Researcher: The target is a bacterial DUF523 domain-containing protein, possibly just one domain of it: MRETVLVSACLLGLATRYDGKRLLEPRARDLLERYRVVPVCPEQLGGLPTPRPPAEILGGDGGAVLSGAARVINARGEDVTGAFLRGAEEVLRLARLLGARQAFLKAQSPSCGLHPLGVTAALLLREGLEVYEWA

The starting design is a 65-residue minibinder: QPPPGSPETKARNRRLEARIAELIQEHADIDSRHFDTSSPELKRRYEAQMAAVRAEKQAAKGQLQ

Backbone model:
Amino acid sequence: MRETVLVSACLLGLATRYDGKRLLEPRARDLLERYRVVPVCPEQLGGLPTPRPPAEILGGDGGAVLSGAARVINARGEDVTGAFLRGAEEVLRLARLLGARQAFLKAQSPSCGLHPLGVTAALLLREGLEVYEWA
Amino acid sequence: QPPPGSPETKARNRRLEARIAELIQEHADIDSRHFDTSSPELKRRYEAQMAAVRAEKQAAKGQLQ
């Protein structure tokens, strides 16, 4: 039985980027061959549309958002922190439901990135998952 | 420098946040052009432009109180 892993939906070619464009990640086939893959988009799981205004963390990184020290603002100046937190928690709920211990997440995302640390990535790391960042 | 929470600090923070929102949009516009081209030269130029925008965002974020 193959291990179940979470993968940012956009890396699999789903139209879940903030701009609605499809990312073609050539390495995604390797994941599909090795793992039972579950696609996730934390921003959509948090109730945000596609397309949506791009967002960024202010006042720290994703860990600071989890602690309440930072917030997430979009290009329209709107506070979308609640949506990011809800999405992160839904991803964690999926991980626990499915027994997933690894996540392959999209780089340069205020939700999914590691460098800088996104909100979902921060929550998964805090809860003991292995998180890997993919371009 | 005015203290945190003062009317002056709040006004400065609002101006910084408005500028940051503009820079978020500017980065996204460059990202769209980067996404749409297959030219390695143009991709490198857009990457340099996005790096400059990120640096300006980080500087503005660092000034928030």

Where do they meet?

Modeller: The binder's first helix runs from target Leu58, Arg71 and Ala75, past Pro54, to the target loop spanning Arg17 to Glu25. Its second helix brings two lysines to target Glu56, on a strand. All structures and binding changes here are computed, with no measurement to confirm them. Each step is compared with the reference, the best design so far.

Researcher: What do Asp31→Val and Asp36→Gln do in the first helix?

Modeller: They bring a large predicted loss and are dropped. Binder Asp31 forms a salt bridge with target Arg17 and a hydrogen bond with Tyr18, while binder Asp36 pairs with target Lys21. Removing both charges plausibly hurts, but the variant cannot be placed reliably, so its contacts are unknown.

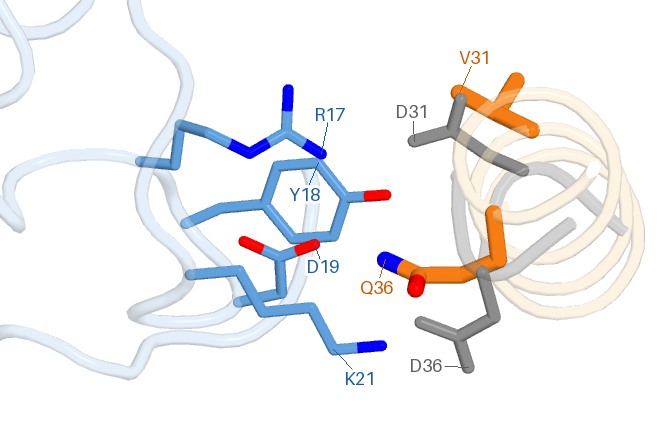
Asp31→Val and Asp36→Gln near target Arg17, Tyr18, Asp19 and Lys21, with old side chains gray, new ones orange and target residues blue. Throughout, dashed lines are the polar contacts of just the one model drawn; the discussion ignores those that don't recur across predictions.

Researcher: And Asp36→Asn with Lys61→Met, in the second helix?

Modeller: Predicted binding is about level, so the reference stays. Salt bridges to target Lys21 and Glu56 disappear, as does a hydrogen bond to the target's Ile57 backbone, while methionine still rests on target Leu58. The binder shifts and its His27 hydrogen-bonds to target Glu56, perhaps compensating.

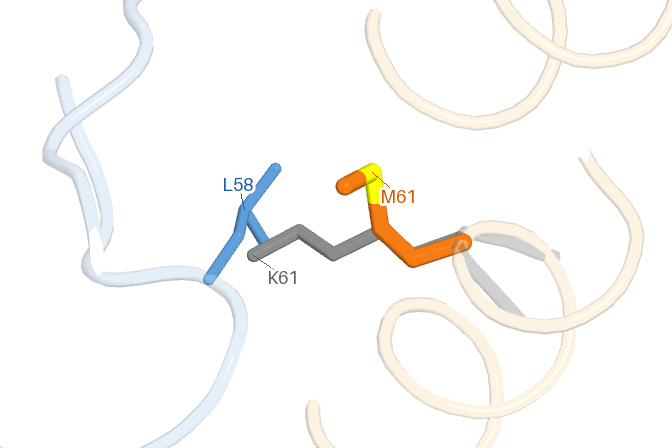
Lys61→Met beside target Leu58, with the old binder laid onto the new pose.

Researcher: What about Ala21→Val with Lys57→Ile, one in each helix?

Modeller: The modelled interface improves, and both swaps are kept. Valine offers more nonpolar surface to target Ala75. Isoleucine still lies against target Glu56, and binder Arg54 takes over the salt bridge that lysine made there. Neither swap can be credited alone.

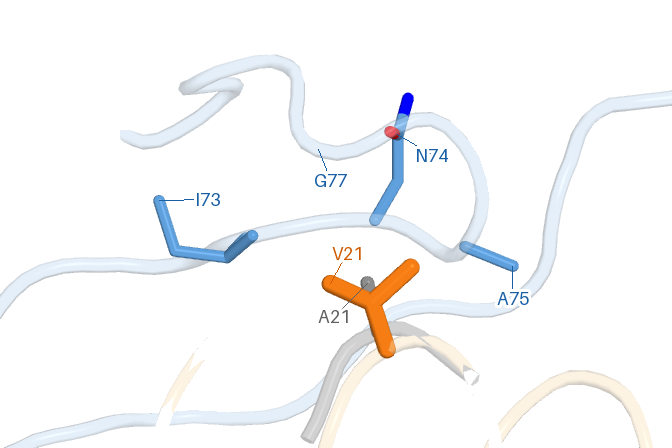
Ala21→Val near target Ile73, Asn74, Ala75 and Gly77.

Researcher: How does Phe35→Asn fare, late in the first helix?

Modeller: This design is predicted to bind more tightly and becomes the reference. Phenylalanine leans on target Lys21 and Arg22, whereas asparagine meets target Arg17 and Leu23 and hydrogen-bonds to the backbone of Arg22 and Leu24. Binder Ala28 and Ser32 also gain hydrogen bonds to target Tyr18 and Asp19, respectively, suggesting that a smaller residue lets the helix settle against the loop.

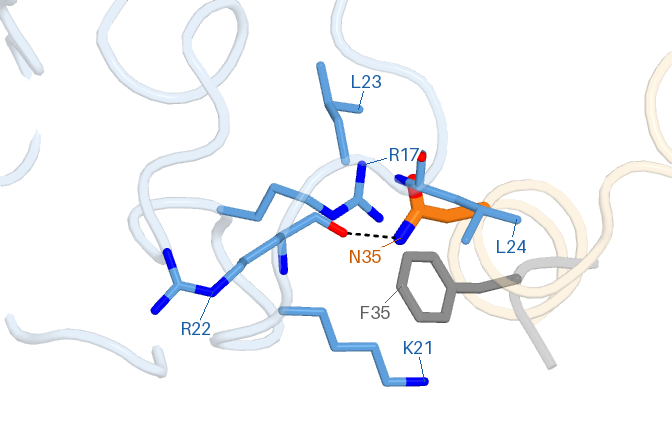
Phe35→Asn with target Arg17 and Lys21 through Leu24.

Researcher: Then Asn35→His with Leu64→Val, in the binder's tail?

Modeller: The modelled interface deteriorates sharply, so neither is kept. Histidine retains the backbone bond to target Arg22 but not Leu24, and the hydrogen bonds just gained by binder Ala28 and Ser32 vanish. Valine gives up only a glancing contact with target Leu58. That points toward histidine, though this step doesn't isolate it.

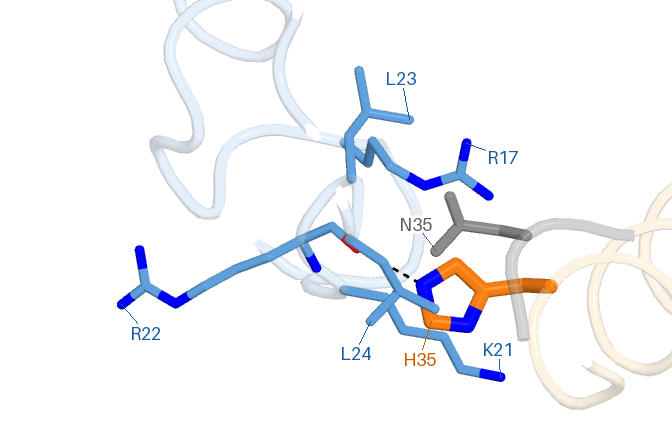
Asn35→His with target Arg17 and Lys21 through Leu24.

Researcher: What follows from Ala28→Val and Lys43→Arg?

Modeller: A large predicted loss, leaving the reference as it is. Binder Ala28 sits against target Tyr18 and Pro54. Valine still touches both, but the backbone hydrogen bond to Tyr18 goes, along with some first-helix packing on target Leu58 and Ala75. Its branching may push the helix away. The second-helix arginine only grazes target Leu24 and Glu25, but could contribute.

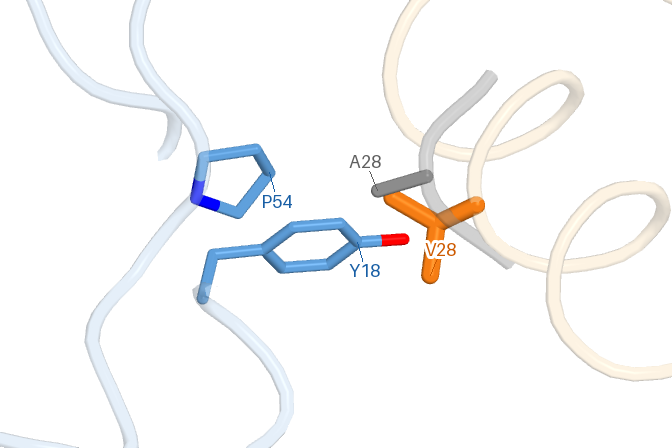
Ala28→Val beside target Tyr18 and Pro54.

Researcher: And Arg12→Ser, early in the first helix?

Modeller: The prediction hardly moves, and arginine stays. Neither residue makes lasting contact with the target, which probably explains the indifference.

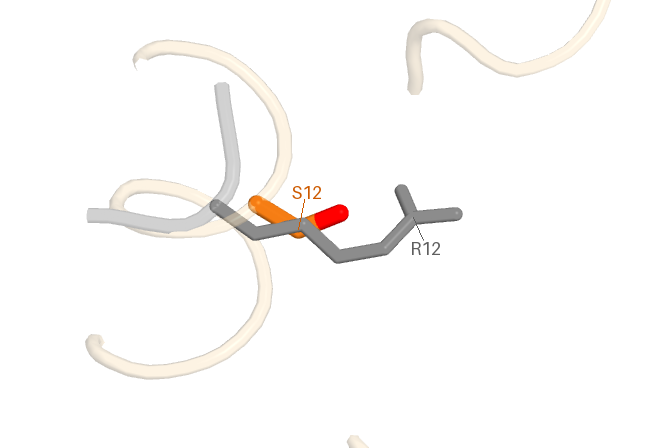
Arg12→Ser, with no target residue near enough to draw.

Researcher: What does Gln58→Asp do in the second helix?

Modeller: It gives a predicted gain and joins the reference. Glutamine only brushes target Glu56, and aspartate puts a negative charge near that same acid, which would ordinarily repel. The contacts don't explain this result.

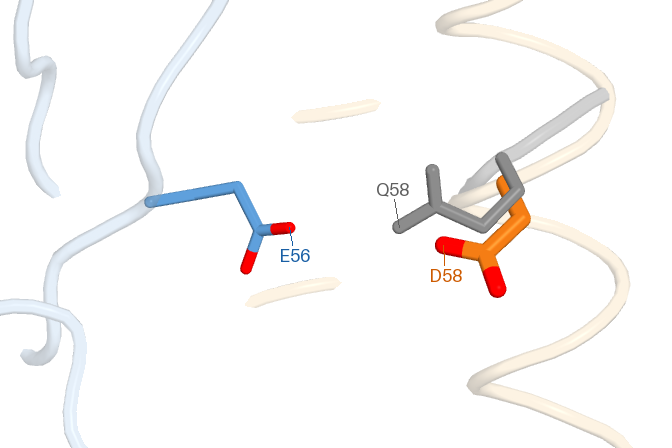
Gln58→Asp beside target Glu56.

Researcher: How about Asn35→Asp?

Modeller: That variant is predicted to bind more weakly and is set aside. Aspartate gains a salt bridge with target Lys21 but loses the backbone bonds to target Arg22 and Leu24. It lacks asparagine's hydrogen-bond donor and sits near target Asp19, so lost bonding and repulsion may outweigh the new pairing.

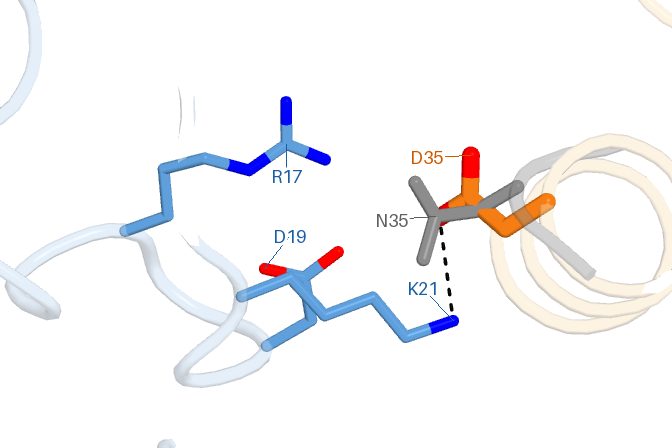
Asn35→Asp near target Arg17, Asp19 and Lys21, with the old binder laid onto the new pose.

Researcher: And Ile20→Phe, in the first helix?

Modeller: The modelled interface deteriorates greatly, so isoleucine remains. It rests on target Leu58, while the ring reaches target Glu56 too, and binder Lys61 stops packing against that glutamate. The ring may crowd this spot: touching more residues need not mean fitting better.

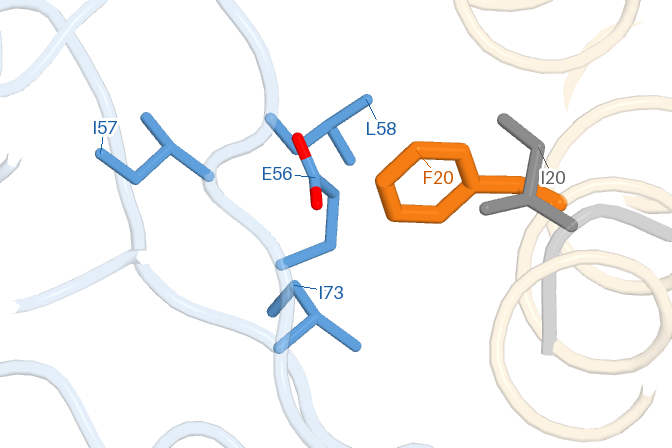
Ile20→Phe with target Glu56, Ile57, Leu58 and Ile73.

Researcher: What happens with Asn35→Leu?

Modeller: Predicted binding is essentially unchanged, and the reference keeps asparagine. Leucine's side chain cannot hydrogen-bond to the loop backbone, but it nestles against target Arg17, Lys21 and Leu23. Packing by a similarly sized residue apparently can replace those bonds.

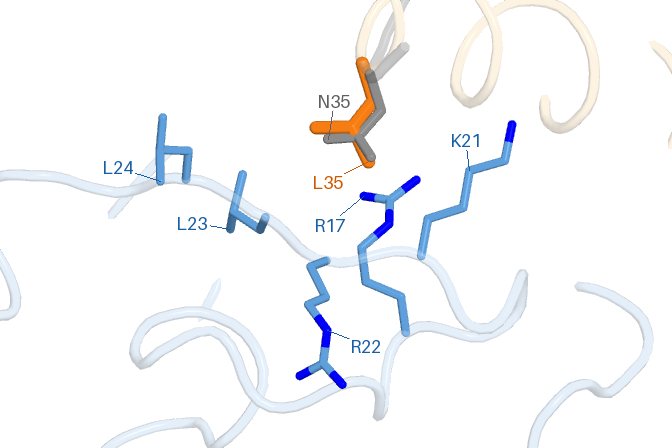
Asn35→Leu with target Arg17 and Lys21 through Leu24.

Researcher: And Asn35→Trp?

Modeller: It is a predicted loss and isn't carried forward. Tryptophan lies along target Lys21, Arg22 and Leu23 without the backbone bonds, and binder Ser32 loses its hydrogen bond to target Asp19. Like phenylalanine, it may be too bulky for the helix to seat well.

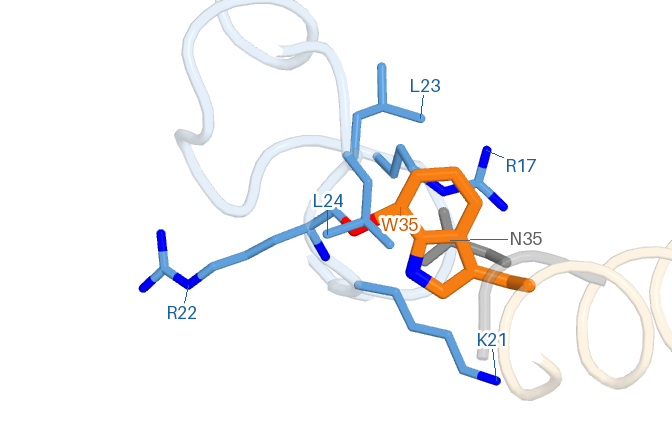
Asn35→Trp with target Arg17 and Lys21 through Leu24.

Researcher: What comes of Val21→Phe?

Modeller: The modelled interface holds about steady, so valine stays. The ring extends beyond target Ala75 to Ile73 and Gly77, but binder Glu17 loses contact with target Leu58, and binder Gln25 with target Ala75. These changes may cancel out.

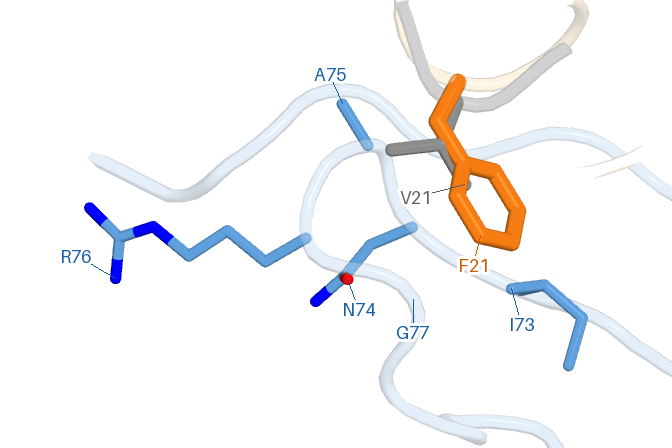
Val21→Phe beside target Ile73 through Gly77.

Researcher: How does Ala28→Met fare?

Modeller: The design is predicted to bind far more weakly, and alanine is retained. Methionine keeps the same contacts with target Tyr18 and Pro54, including the backbone hydrogen bond, so these don't account for the loss. Too little room for a long side chain is a reasonable guess.

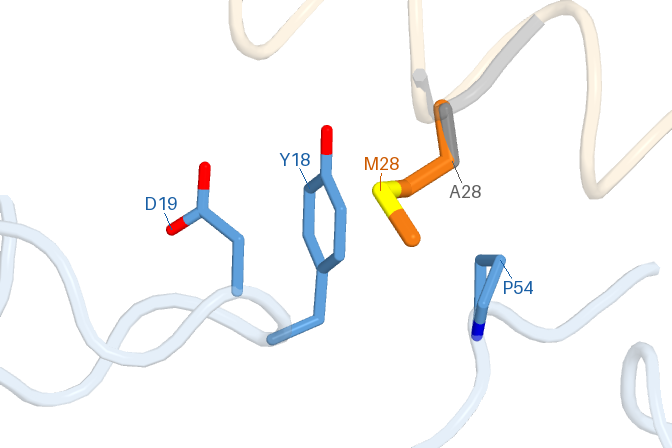
Ala28→Met near target Tyr18, Asp19 and Pro54.

Researcher: And Ala28→Ile with Ser38→Trp, in the loop between the helices?

Modeller: The predicted loss is large, and both are discarded. In the reference, binder Ala28 meets target Tyr18 and Pro54, while binder Ser38 just skims target Leu24. No trustworthy arrangement emerges for the variant. Crowding at position 28 would match the valine and methionine results, but tryptophan may share the blame.

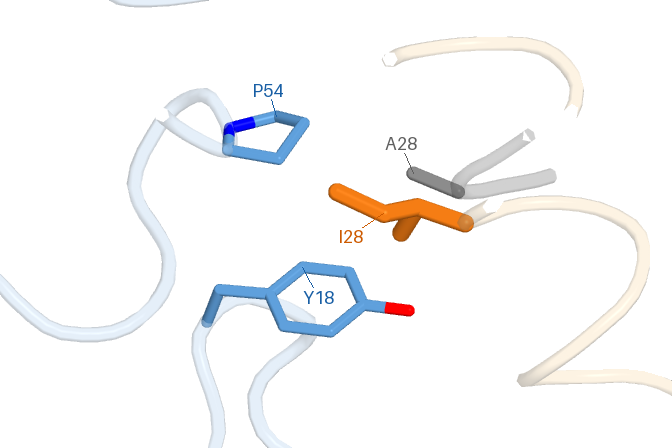
Ala28→Ile beside target Tyr18 and Pro54.

Researcher: What about Glu17→Asp with Asp36→Glu, both in the first helix?

Modeller: The modelled interface deteriorates, and the reference stands. The acids keep their respective salt bridges with target Arg71 and Lys21. However, the shorter residue 17 no longer touches target Leu58, and binder Ser32 loses its hydrogen bond to target Lys21. Length seems to matter even when charge is preserved, though either swap could be responsible.

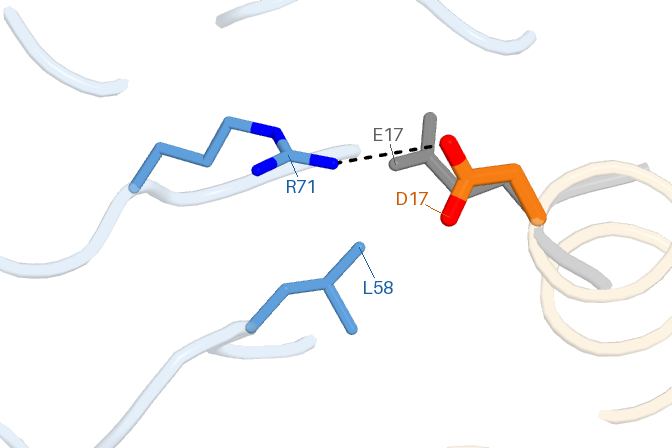
Glu17→Asp with target Leu58 and Arg71.

Researcher: Which design is best overall?

Modeller: The one carrying Ala21→Val, Phe35→Asn, Lys57→Ile and Gln58→Asp. It has a confidently modelled interface and is predicted to bind far more tightly than the start: QPPPGSPETKARNRRLEARIVELIQEHADIDSRHNDTSSPELKRRYEAQMAAVRAEIDAAKGQLQ

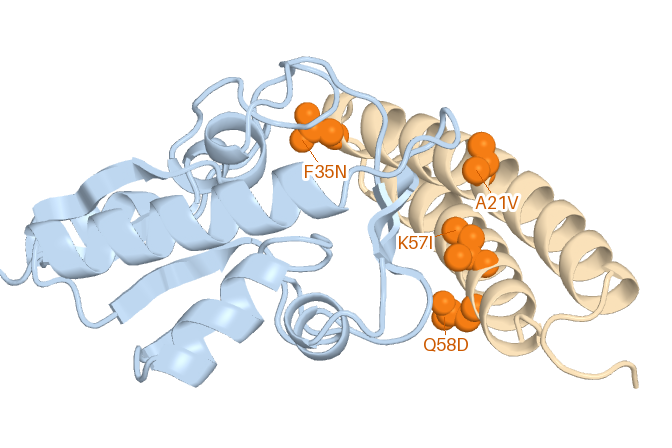
The whole final complex, target pale blue and binder pale orange, with side chains that differ from the start as orange spheres.

Researcher: So what does this target want from a binder?

Modeller: The predictions favor a helix with a compact nonpolar face: binder Ile20 on target Leu58, Val21 on target Ala75, Ile24 across target Pro54, Glu56 and Ala75, and a small Ala28 against target Tyr18 and Pro54.

Polar partners flank that face. Binder Glu17, Asp31 and Asp36 pair with target Arg71, Arg17 and Lys21, respectively, and binder Ser32 hydrogen-bonds to target Asp19 and Lys21. Binder position 35 does best with a medium-sized, uncharged side chain, either asparagine for backbone bonding or leucine for packing. On the second helix, Arg54 and Lys61 supply positive charge to target Glu56. Binder Ile57 is supported only together with Val21, and Asp58 is favored for unclear reasons.

The predictions argue against enlarging binder position 28, placing phenylalanine at 20, putting an aromatic ring or negative charge at 35, and removing the acids at 31 and 36 together.